Substitutions in a minibinder against a Drosophila cystatin domain-containing protein

The target is a cystatin domain-containing protein from Drosophila.

Target sequence: MSGWLWFLVCLGFSIAAHHRSFRFEVNNFYIRPTVRDIFESINWTQPNRSTLSIAWILKRQIDQMDLETSLDIIKSDKQKMRLYHIRLDACKFLTTIHKNRIFTLLAKSVNRGSNEHLKCPLKPSFNYTISNMHLSEDDFPQYVPECHFKAISKFYIHQKVAVRMLLEGEVDYKH

Starting binder sequence: MEITQAEFVERLRRRIARSDDPDSPPYLRLVAWLYDGDDDPDEHIRFIALDDEQDELEFELEELLLREEEEE

All structures and binding outcomes described here are computed predictions, not measurements.

Round 1. Y27W+L66F ranks about level with the starting design, which remains the template, the best design so far. Binder Trp27 keeps the tyrosine's contacts with target Ile73, Met81 and Pro145 but trades Lys75 for Cys147. Binder Phe66 retains the leucine's partners and adds target Tyr30 and Arg32. The wider reach brings no evident benefit.

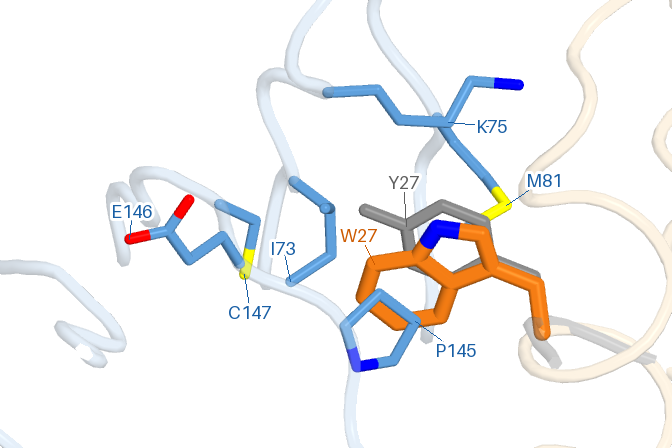
Y27W beside target Ile73, Met81, Pro145 and Cys147, with the old side chain gray, the new one orange and target residues blue. The close-ups each come from a single predicted structure, whose polar contacts are dashed; the text follows the consensus of the predictions, so the two can differ.

Round 2. Y27W+R29A leaves the ranking essentially unchanged, and the template stays. Binder Trp27 again reaches target Cys147, this time keeping Lys75. Shortening binder Arg29 removes its contact and backbone hydrogen bond with target Tyr143. That interaction seems dispensable, although gains nearby could mask a cost.

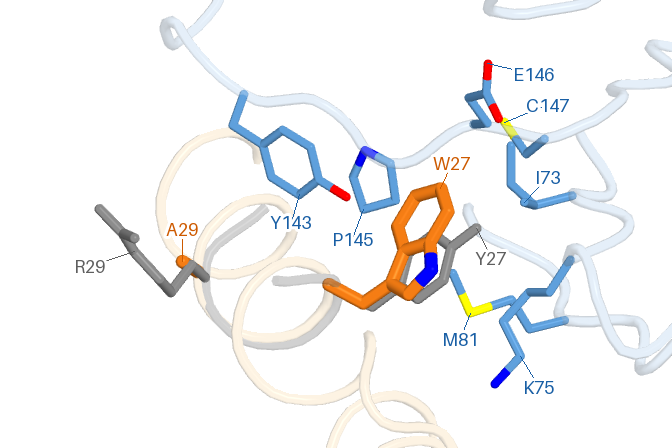
Y27W+R29A near target Lys75, Tyr143, Pro145 and Cys147.

Round 3. L12F+Y35A ranks far worse than the template and is dropped. Binder Leu12 touches target Met81 and Leu83, whereas phenylalanine keeps only Leu83. Binder Ala35 makes a backbone hydrogen bond with target Asn100 but loses the tyrosine's contact with Ile102 and its hydrogen bond to the Leu83 backbone. Either substitution could be responsible.

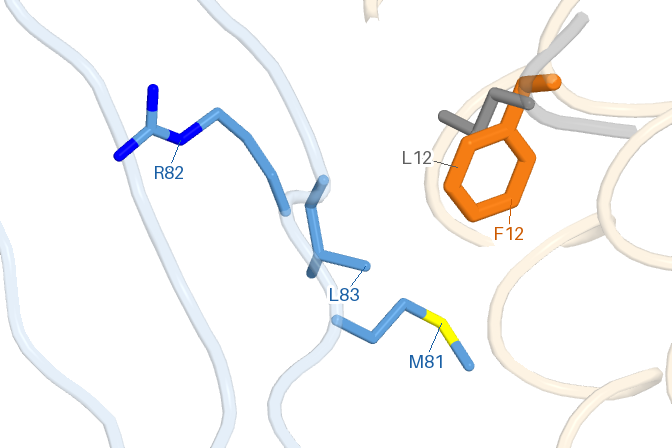
L12F beside target Met81, Arg82 and Leu83.

Round 4. Y27W+D55F ranks better and becomes the template. Binder Asp55, in the third helix, has no stable partner, while Phe55 lies against target Asp72, Lys80, Met81 and Arg82. An aromatic ring can rest along such long side chains and avoids placing an acid near target Asp72. Binder Trp27 adds target Cys147 as before. Since Y27W brings no gain in its earlier pairings, D55F is the likelier contributor, though it is not tested alone.

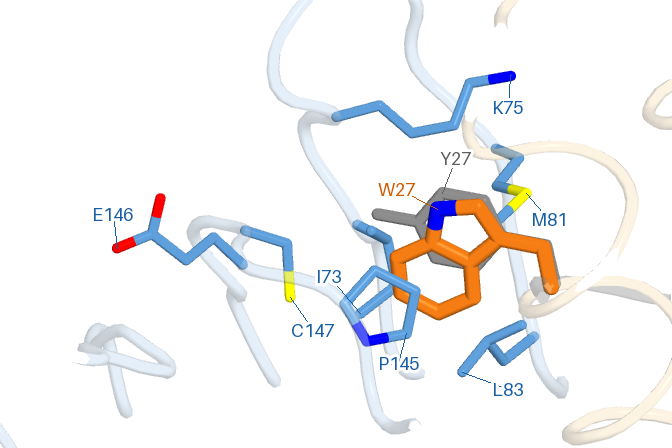
Y27W among target Ile73, Lys75, Met81, Pro145 and Cys147.

Round 5. With W33D+F47S, the design ranks far worse than the new template. Binder Trp33 spans target Arg101, Leu105, Asp139, Phe140 and Pro141, while aspartate offers only a hydrogen bond to Tyr143. On the binder's strand, Ser47 pairs with the backbone of target Arg87 but gives up the phenylalanine's contacts with Ile86 and Phe103. Both substitutions remove nonpolar bulk, the probable cost, and neither is kept.

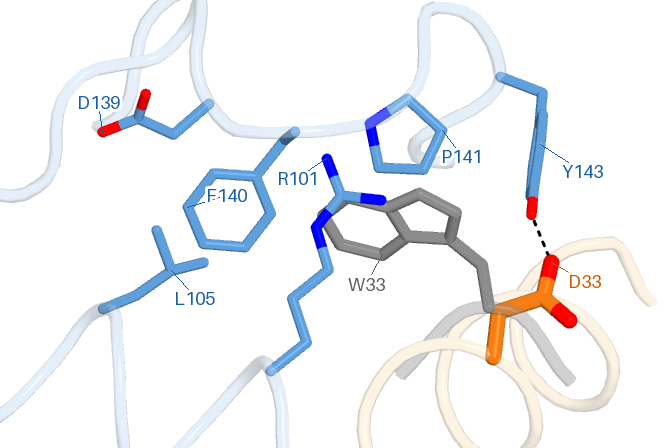
W33D near target Arg101, Leu105, Phe140, Pro141 and Tyr143.

Round 6. F47W+E62H ranks better, and both substitutions join the template. Binder Trp47 keeps target Ile86 and Phe103 and extends to Tyr84, plausibly covering this hydrophobic patch more fully. Binder His62 touches target Ile152 just as the glutamate does, while removing a charge from a very acidic helix. The contacts point toward the tryptophan, but the two effects cannot be separated.

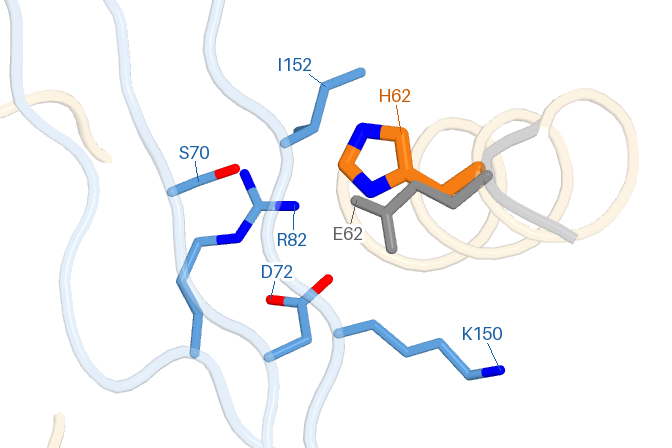
E62H near target Ser70, Asp72, Arg82, Lys150 and Ile152.

Round 7. D23N+L30Q ranks worse, so the template stands. Binder position 23 touches target Pro145 as either residue. Binder Gln30 keeps target Pro141 but exchanges the leucine's contact with Val144 for a hydrogen bond to the Tyr143 backbone. A polar amide may suit this nonpolar loop poorly, though the lost charge of binder Asp23 could also matter.

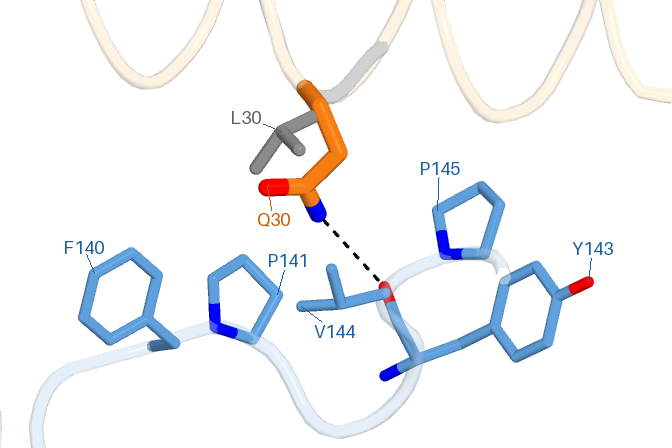
L30Q beside target Pro141, Tyr143, Val144 and Pro145.

Round 8. The pair P26I+W47T ranks worse and is set aside. Binder Ile26 keeps target Pro145 but loses the proline's contact with Tyr143. Binder Thr47 only grazes target His85 and Ile86, no longer reaching Tyr84 or Phe103. As with serine, a small polar residue here seems a poor replacement for a ring.

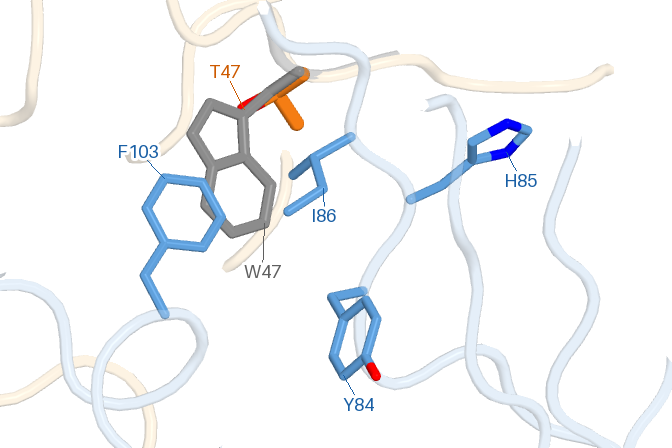
W47T beside target Tyr84, His85, Ile86 and Phe103.

Round 9. W27L+R46E ranks far worse than the template. Binder Leu27 holds target Met81 and Pro145 but falls short of Ile73, Lys75 and Cys147. Binder Glu46 keeps the backbone pairing with target Arg87, yet loses the arginine's packing there and forms no salt bridge despite its opposite charge. Lost packing at either site may explain the drop, and both substitutions are discarded.

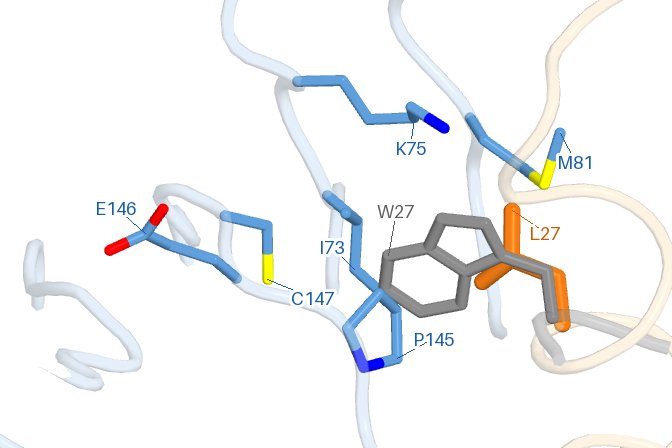
W27L among target Ile73, Lys75, Met81, Pro145 and Cys147.

Round 10. R15F+E63W ranks far worse, leaving the template in place. Binder Arg15 touches target Met81 and hydrogen-bonds to the Lys80 backbone, and binder Glu63 forms a salt bridge with target Lys150. Neither aromatic replacement finds a lasting partner, and binder Phe55 loses target Lys80 and Met81. Bulk apparently cannot stand in for these polar links.

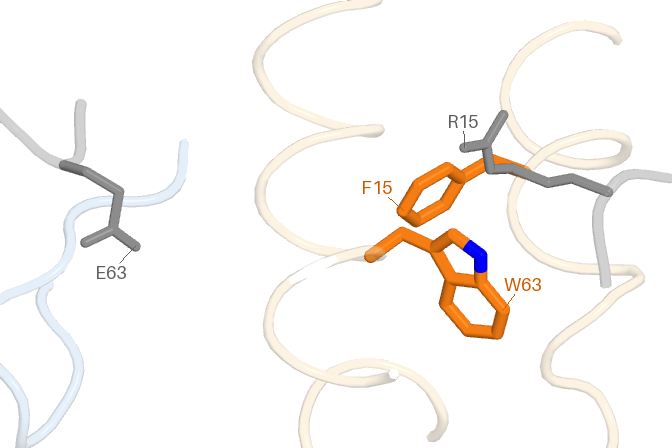
R15F+E63W, with the old binder laid onto the new pose and no target residue close enough to draw.

Round 11. For S19M+W47L the ranking is far worse, and the pair is dropped. In the template, binder Ser19 hydrogen-bonds to target Lys75 and Gln79, and binder Trp47 covers target Tyr84, Ile86 and Phe103. Methionine lacks the hydroxyl and leucine the broad ring, but the variant cannot be placed reliably on the target, so any structural explanation is conjecture.

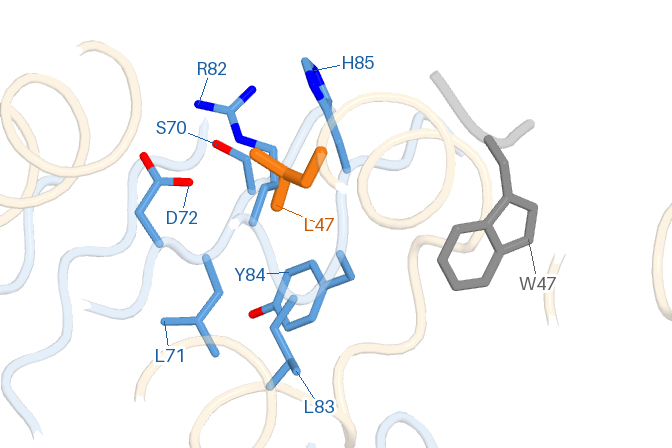
W47L, with the variant laid onto the earlier design's pose, near target Arg82, Leu83, Tyr84 and His85.

Round 12. R15K+F59W ranks about the same as the template, which is retained. Binder Lys15 reproduces the arginine's contacts with target Met81 and the Lys80 backbone. Binder Trp59 meets target Asp72, Ile74, Lys80 and Lys150, as the phenylalanine does. Preserving both chemistry and partners probably explains the tie.

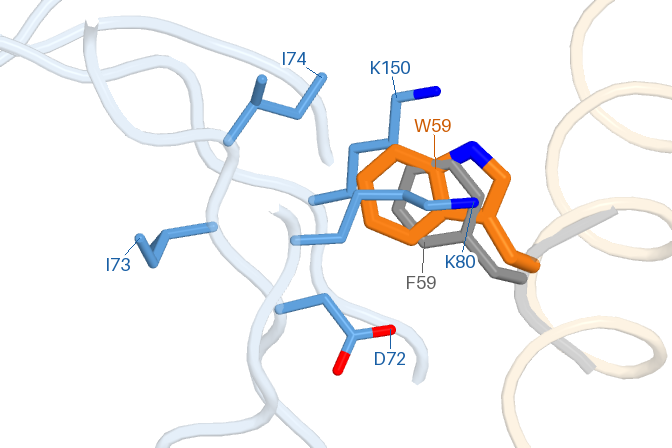
F59W beside target Asp72, Ile74, Lys80 and Lys150.

Round 13. Y35R+R46Q ranks far worse and is not adopted. It removes binder Tyr35, which bonds to the target Leu83 backbone and touches Asn100, and binder Arg46, which lies against target Arg87. The variant's placement is too uncertain to read new contacts. Together with round 3, this suggests that the tyrosine matters, although neither round isolates it.

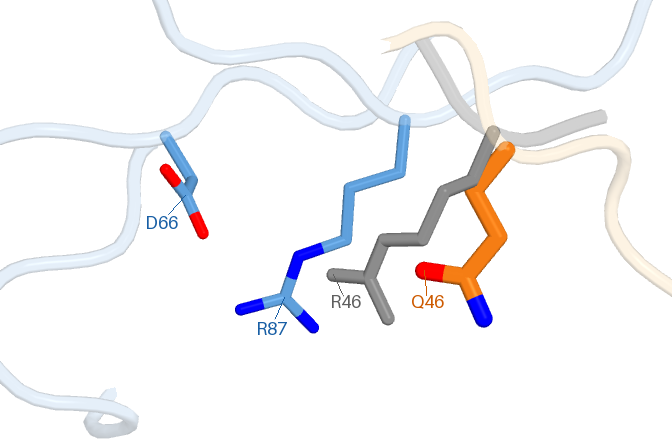
R46Q near target Asp66 and Arg87.

Round 14. R46E+H62Q ranks worse, and the template holds. Binder Gln62 keeps the histidine's contact with target Ile152, though some contacts farther along that helix disappear. Binder Glu46 again retains only backbone pairing with target Arg87. The arginine's packing may outweigh its like-charge repulsion, and nearby target Asp66 may disfavor an acid.

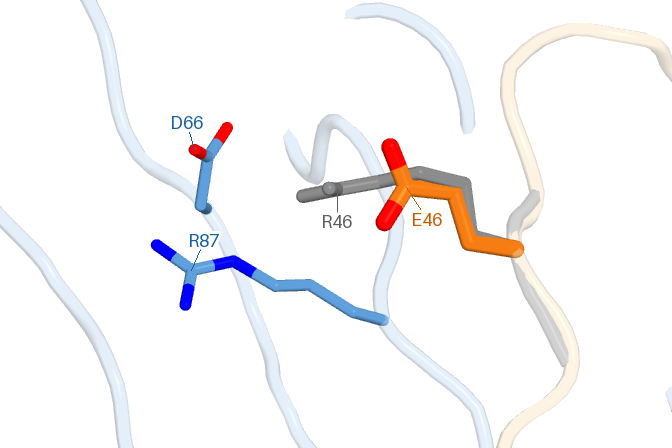
R46E near target Asp66 and Arg87.

Round 15. F8M+E56D ranks far worse than the template and is discarded. In the first helix, binder Phe8 rests against target Arg82, Leu83 and Tyr84, whereas methionine merely brushes Arg82 and Leu83. Binder Asp56 preserves the glutamate's salt bridge with target Lys80, so the missing ring is the more plausible cause.

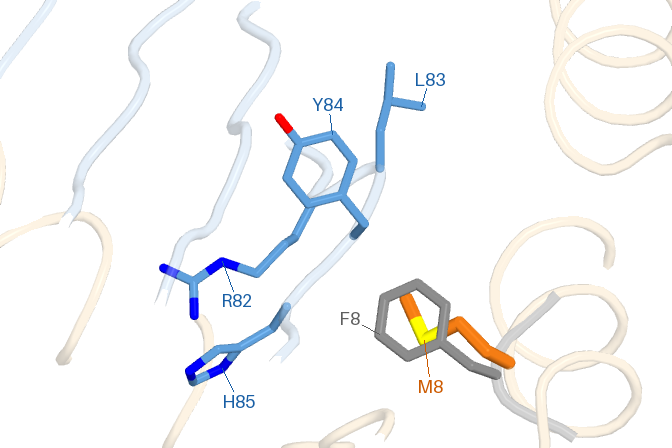
F8M beside target Arg82, Leu83, Tyr84 and His85.

The best design overall is the template from round 6, carrying Y27W+F47W+D55F+E62H. It ranks far better than the start, and its interface is predicted with confidence.

Final binder sequence: MEITQAEFVERLRRRIARSDDPDSPPWLRLVAWLYDGDDDPDEHIRWIALDDEQFELEFELHELLLREEEEE

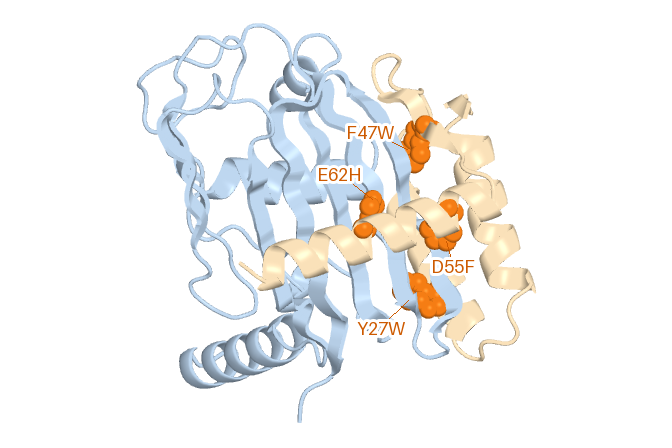
The whole final complex, with the target pale blue, the binder pale orange and the side chains of Y27W+F47W+D55F+E62H as orange spheres.

Because substitutions come in pairs, preferences at single positions are inferences. The predictions favor aromatic binder side chains spread over the target's strands and neighboring surfaces: Phe8 at target Arg82 to Tyr84, Trp47 at target Tyr84, Ile86 and Phe103, Phe55 at target Asp72 and Lys80 to Arg82, and Trp33 between target Arg101 and Pro141. Binder position 27 accepts tyrosine or tryptophan, position 59 accepts phenylalanine or tryptophan, and leucine appears to suit positions 12 and 30.

Among polar contacts, the predictions favor binder Tyr35 bonded to the target Leu83 backbone, arginine or lysine at binder position 15 for the target Lys80 backbone, and binder Glu63 opposite target Lys150. They also favor keeping Arg46 on the binder strand that pairs with target His85 and Arg87. The changes to avoid are shrinking the aromatic anchors, putting polar groups on nonpolar patches, swapping polar links for bulk, and making binder position 46 acidic simply because its target neighbor is basic.